# Designing a minibinder against the GltC helical face

This site on the HTH-type transcriptional regulator GltC, from Alphaproteobacteria, posed a problem of mixed chemistry. Its helices presented nonpolar side chains and exposed backbone among several arginines, so a binder had to cover a greasy surface while accommodating the charged groups beside it.

Target sequence: MDAGSFGRGEAGIVRIGIFSSLASGFLADLLRAYVAGNPSVRPDLVEGGPSEHISAVQRHQMDVTFLTGEPIADGCDRTHLWKEQVYVTLPSDHELVPRDEIFWADLRDRHFIVSEADPGPEIHEYLVKHLADLGHHPSVERHGVGRDNLMHLVAIGRGLTLTSEATTAARFPGVVYRPLSGEILPFCAIWSPQNDNPALRRLLSLARIMSKRGTSISDGRVGN

Starting minibinder, 63 residues: SEEERKAMQEVFNYADYNDEDDSPDFDELVDLYYAVASGDLSEEEKAKVMKRFAELLKKLYNR

All structures and outcomes described here were computed, not measured. Each mutant was made from the current lead, the best design up to that point, and compared with it.

## The far end of helix 2

S38L, on binder helix 2, was predicted to boost binding. The serine had only grazed target R32. Leucine lay against target D29 and R32 and made a backbone hydrogen bond with R32, probably because its longer side chain could cover the carbon stems of these charged residues. Contact with target G37 also shifted from binder Q9 to binder Y33. S38L was carried forward.

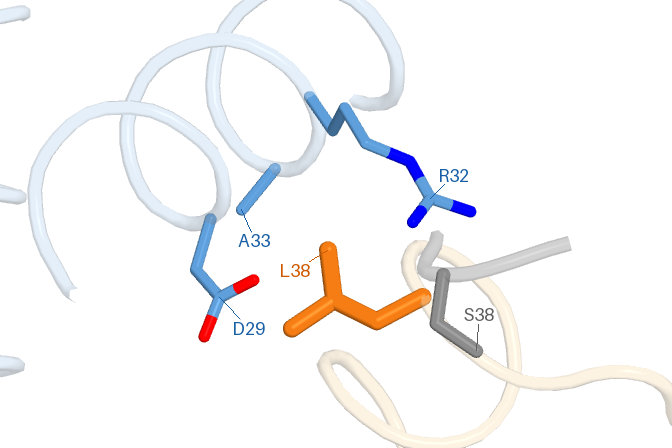
S38L is shown with target D29, R32 and A33, with the old side chain in gray, the new one in orange and target residues in blue. Dashes in these pictures mark polar contacts in a single prediction; the text counts only contacts that most of the models share.

## Helix 1 and the adjoining loop

F12L, on binder helix 1, was computed to be strongly unfavorable. The phenylalanine had bridged two stretches of the target, touching Y34, G37 and N38 on one side and R202 and L206 on the other. With leucine, the binder could not be placed reliably, so there were no new contacts to inspect. A smaller, branched side chain may have been unable to replace the flat ring. The current lead kept F12.

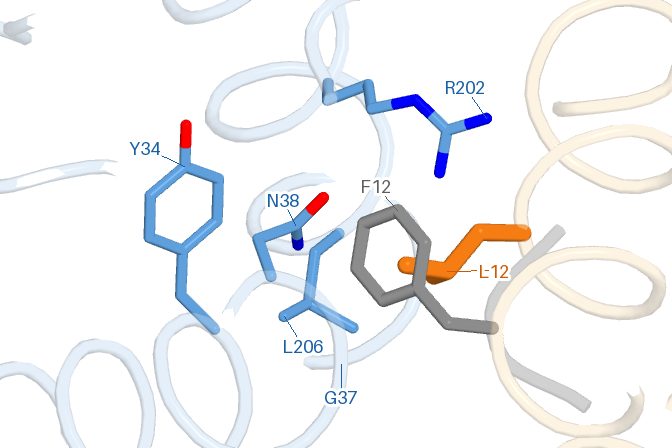
F12L is shown with target Y34, G37, N38, R202 and L206.

The helix 1 mutant A15I outperformed the current lead in silico and replaced it. Alanine and isoleucine both made only glancing contact with target I209. Extra nonpolar bulk near that residue could have helped, but the contacts did not explain the gain.

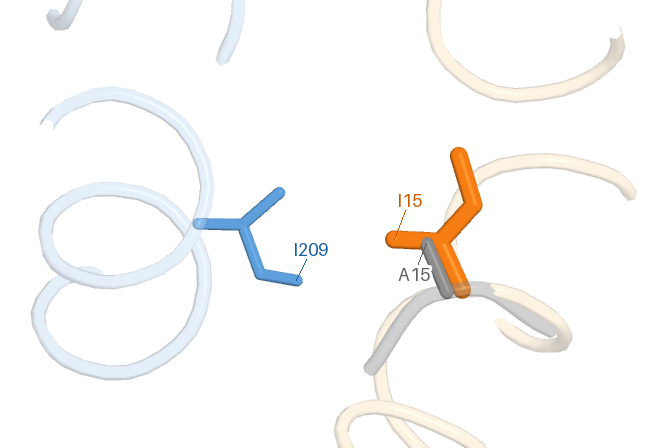
A15I is shown beside target I209.

Together, D16V on helix 1 and D19E in the following loop were predicted to stabilize the complex. Binder D16 had formed salt bridges with target R201 and R202 and a hydrogen bond to S205. Valine gave up the salt bridges and nestled against target R202, S205 and L206, with a backbone hydrogen bond to S205.

Binder D19 had simply rested on target I209. The longer glutamate kept that contact and added a salt bridge with target R208, a hydrogen bond to S205 and a backbone hydrogen bond with K212. Elsewhere, binder M8 drew back from target A36. The pair plausibly put nonpolar surface near target L206 and charge within reach of R208, although neither edit was tested alone. Both were carried forward.

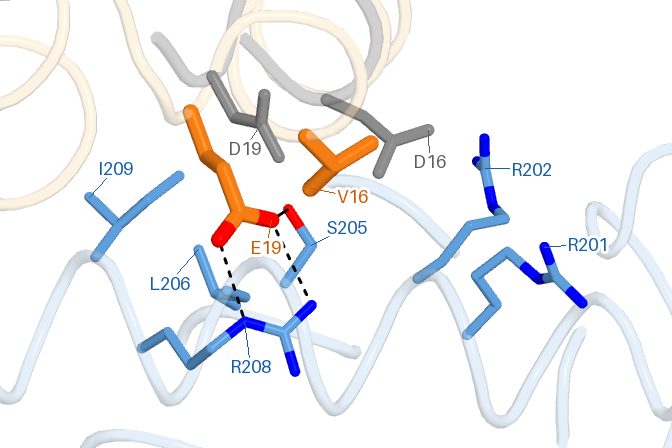
D16V and D19E are shown with target R201, R202, S205, L206, R208 and I209.

## Contacts across both binder helices

The mutant combining N13H and L38R underperformed in silico and was set aside. Binder N13 had hydrogen-bonded to target R202, whereas histidine found no lasting partner. Binder L38 had covered target D29, R32 and A33, whereas arginine only skimmed R32, perhaps because their like charges repelled. Binder Y33 also eased away from target G37, and binder Y34 lost a hydrogen bond to the backbone of target M210. Either edit could have been responsible.

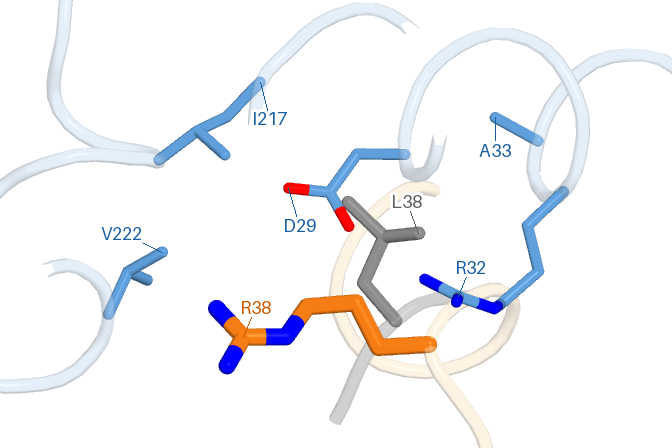
L38R is shown with target D29, R32, A33, I217 and V222.

Pairing F12L with I15K was predicted to diminish binding sharply. In the current lead, F12 spanned the site and I15 lightly brushed target S205 and I209. The mutant had no dependable bound arrangement. Since F12L alone had behaved the same way, the result said little about the lysine. Neither edit was kept.

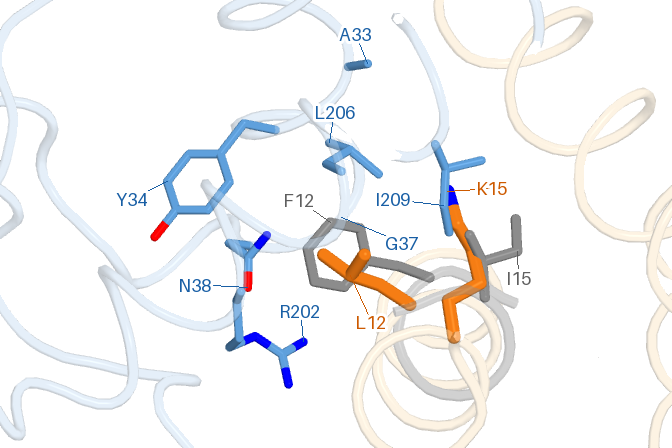
F12L and I15K are shown with target A33, Y34, G37, N38, R202, L206 and I209.

F12N with Y17H, both on helix 1, was computed to be unfavorable. Asparagine touched target G37 and hydrogen-bonded to N38 and R202, but lacked the ring's contacts with target Y34 and L206. Binder Y17 had hydrogen-bonded to target R202, which histidine scarcely reached. Binder M8 regained target A36, while binder Y34 lost target L206 and its bond to the M210 backbone. The new polar contacts apparently did not repay these losses, and the current lead stood.

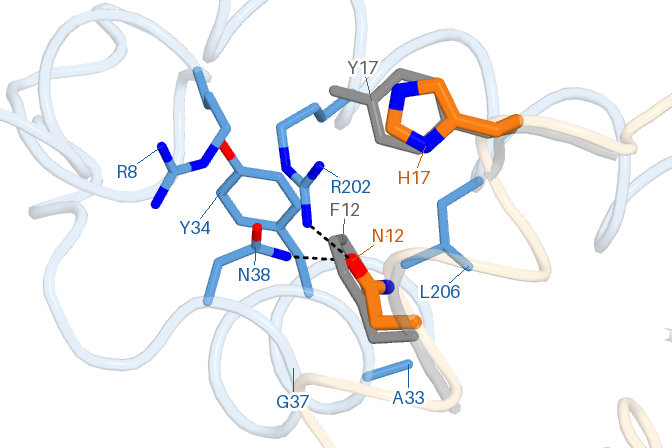
F12N and Y17H are shown with target R8, A33, Y34, G37, N38, R202 and L206.

On helix 2, Y33H plus L38F was predicted to destabilize the complex. Binder Y33 had hydrogen-bonded to the backbone of target A33 and G37, small residues that leave the main chain accessible. The shorter histidine merely leaned on A33. Phenylalanine at binder position 38 retained target D29 and R32 and reached R221, but no longer covered A33. Binder A37 also lost target A33, and binder Y34 lost target L206 and its bond to M210. These changes suggested a poorer seating of the helix, and the pair was dropped.

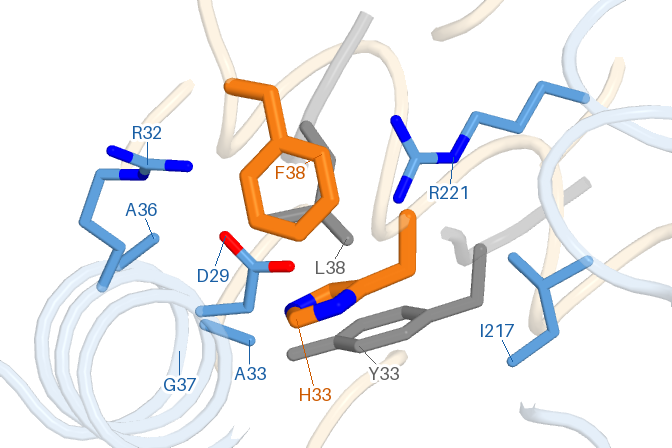
Y33H and L38F are shown with target D29, R32, A33, A36, G37, I217 and R221.

## Helix 1 around target R202

F12W underperformed the current lead by a wide margin in silico. Tryptophan preserved the contacts with target Y34, G37, N38 and R202 but missed L206. Binder Q9 also separated from target P39, and binder Y34 lost its bond to the target M210 backbone. Aromatic character alone seemed insufficient, with the larger fused ring probably fitting the space poorly. F12 stayed.

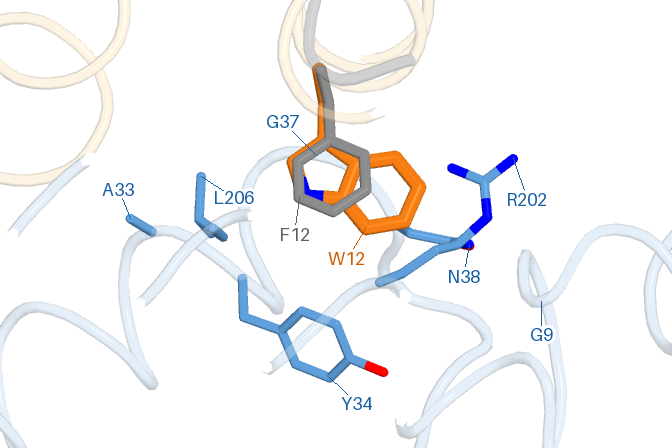
F12W is shown with target G9, A33, Y34, G37, N38, R202 and L206.

Y17D was computed to be roughly neutral. The tyrosine's hydrogen bond to target R202 gave way to a salt bridge between aspartate and target R201. Surface salt bridges compete with water and often bring little net benefit, which may explain the even exchange. The edit was not retained.

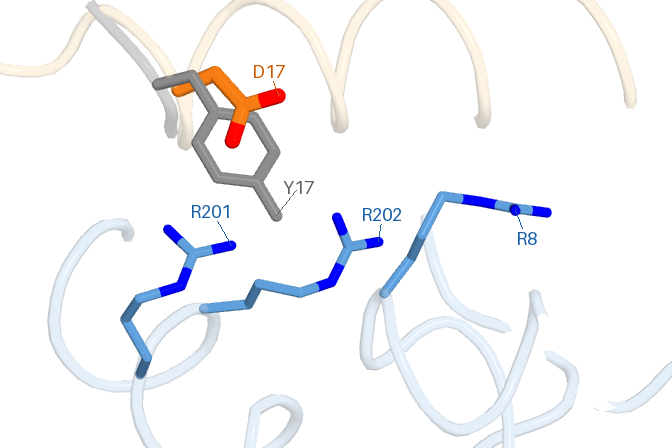
Y17D is shown with target R8, R201 and R202.

For F12V with V16E, the prediction was a greatly destabilized complex. Valine at binder position 12 touched target G37 and L206 but gave up target Y34, N38 and R202. Glutamate at position 16 made salt bridges with target R201 and R202 and stayed against S205, while losing the contact V16 had made with L206. Binder M8 and F26 picked up target A36 and I209, respectively, but binder Y34 lost target L206 and its bond to M210. Charge pairing seemingly could not offset the thinner nonpolar coverage, and both edits were discarded.

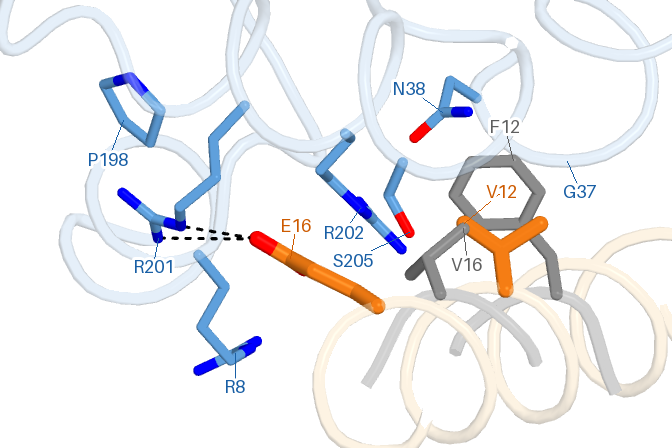
F12V and V16E are shown with target R8, G37, N38, P198, R201, R202 and S205.

Y17R left predicted binding about the same. In place of the hydrogen bond to target R202, arginine formed a salt bridge with target E10 while sitting near the like charges of target R8 and R202. Binder V16 and Y33 loosened from target L206 and G37, respectively. Because opposite charges at position 17 gave similar outcomes, it appeared to be a tolerant edge position. The current lead was unchanged.

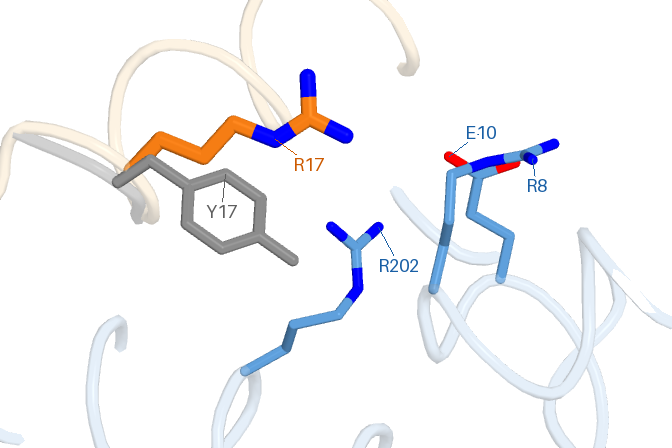
Y17R is shown with target R8, E10 and R202.

## The surface around target A33, L206 and M210

Y17E on helix 1, combined with Y34L on helix 2, was computed to be favorable. Glutamate gave up the hydrogen bond to target R202 and had no persistent target contact. Binder Y34 had touched target A33, L206, M210 and I217 and hydrogen-bonded to the M210 backbone, whereas leucine simply rested against M210. Binder D27 also lay less closely against target R213, though their salt bridge remained.

These reduced contacts did not explain the improvement. Leucine may have fitted more easily, or glutamate may have complemented the nearby arginines from a distance, but neither edit was isolated. Both entered the current lead.

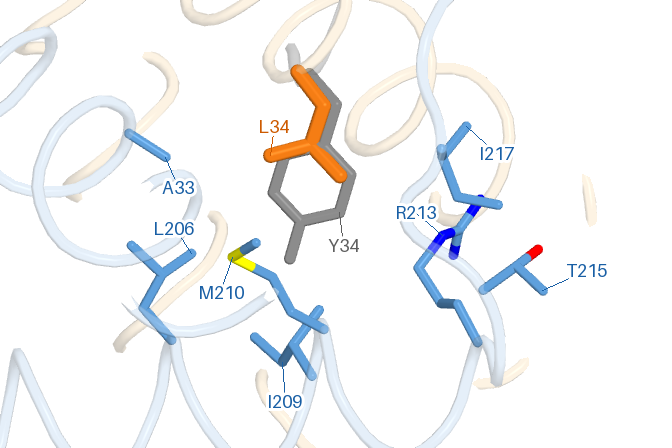
Binder edit Y34L is shown with target A33, L206, I209, M210, R213, T215 and I217.

M8I on helix 1 and Y33I on helix 2 were jointly predicted to diminish binding. At binder position 8, both side chains only brushed target A36 and G37. At position 33, isoleucine made no sustained contact, forfeiting the tyrosine's packing and hydrogen bonds at target A33 and G37. Binder I15 settled onto target I209, while binder V16 left target L206. The loss of tyrosine was the most visible change, although M8I could have contributed. Neither edit was adopted.

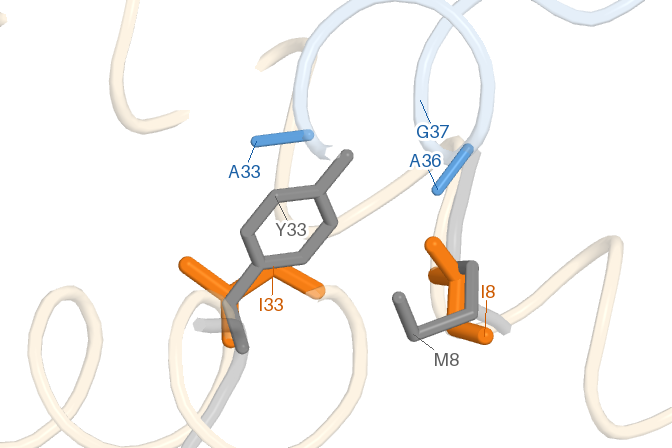
M8I and Y33I are shown with target A33, A36 and G37.

The V16Q and E19L mutant underperformed in silico. Glutamine kept only target R202 from the valine's contacts, leaving S205 and L206. Leucine in the binder loop still met target S205 and I209, but could not make the glutamate's hydrogen bond to S205 or salt bridge with R208. Binder F12 also lost target Y34. A polar residue at 16 with a nonpolar one at 19 seemed to reverse the pattern this surface suited, and the pair was not kept.

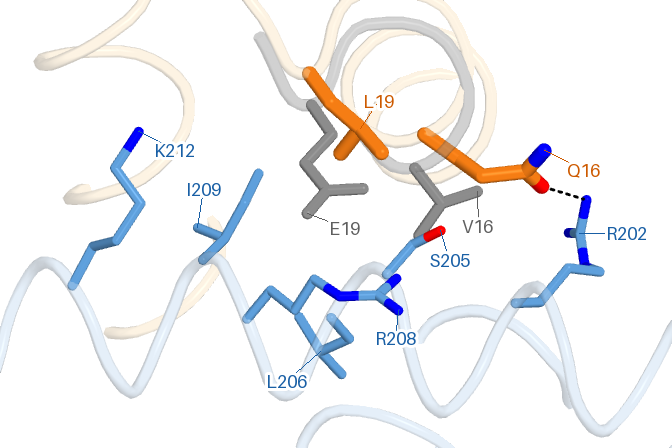
V16Q and E19L are shown with target R202, S205, L206, R208, I209 and K212.

F12Y performed on a par with the current lead in silico. Tyrosine reproduced the phenylalanine's contacts with target Y34, G37, N38, R202 and L206 and added a hydrogen bond to the R202 backbone. Meanwhile, binder V16 and Y33 slipped from target L206 and G37, respectively. The shared six-membered ring probably supplied a shape that the other replacements lacked. F12 was retained.

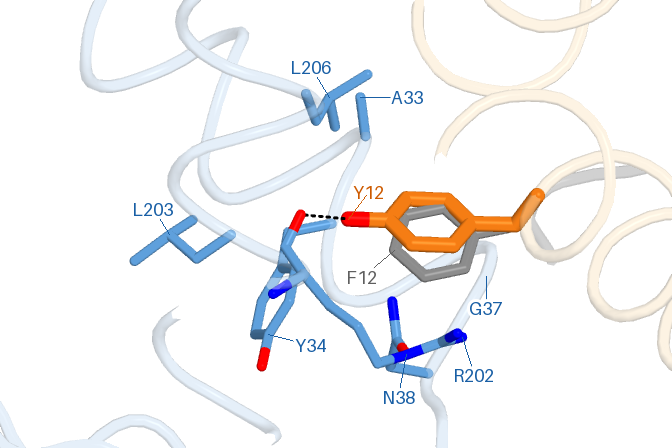
F12Y is shown with target A33, Y34, G37, N38, R202, L203 and L206.

## The whole interface

The best design overall carried A15I, D16V, Y17E, D19E, Y34L and S38L. It far outperformed the starting minibinder in silico, and its interface was predicted with confidence.

Final sequence: SEEERKAMQEVFNYIVENEEDDSPDFDELVDLYLAVALGDLSEEEKAKVMKRFAELLKKLYNR

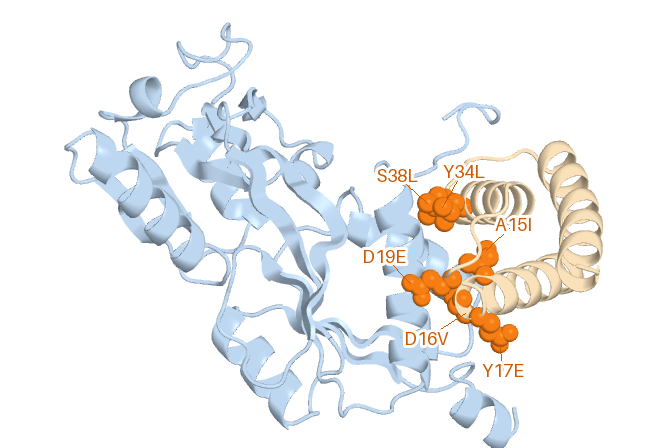
The final complex is shown with the target in pale blue, the binder in pale orange and the side chains that differ from the start as orange spheres.

On binder helix 1, the predictions favored phenylalanine or tyrosine at position 12, bridging target Y34 and L206. They also favored a compact nonpolar residue at 16 together with a loop glutamate at 19 that reached target S205 and R208. Isoleucine was preferred to alanine at 15, and position 17 accepted either charge. Binder Q9 and N13 supported this helix through target P39 and R202, respectively.

On helix 2, the favored design placed tyrosine at 33 against the target backbone, leucine at 34 against target M210, and leucine at 38 over target D29, R32 and A33. Binder D27 and D31 paired with target R213, while binder V30 and A37 supplied nonpolar contact, though these positions were never varied.

The predictions argued most strongly against an aliphatic side chain or tryptophan at binder position 12. With less certainty, because the edits came in pairs, they also disfavored asparagine at 12, histidine at 13, polar residues at 16, leucine at 19, histidine or isoleucine at 33, and arginine or phenylalanine at 38.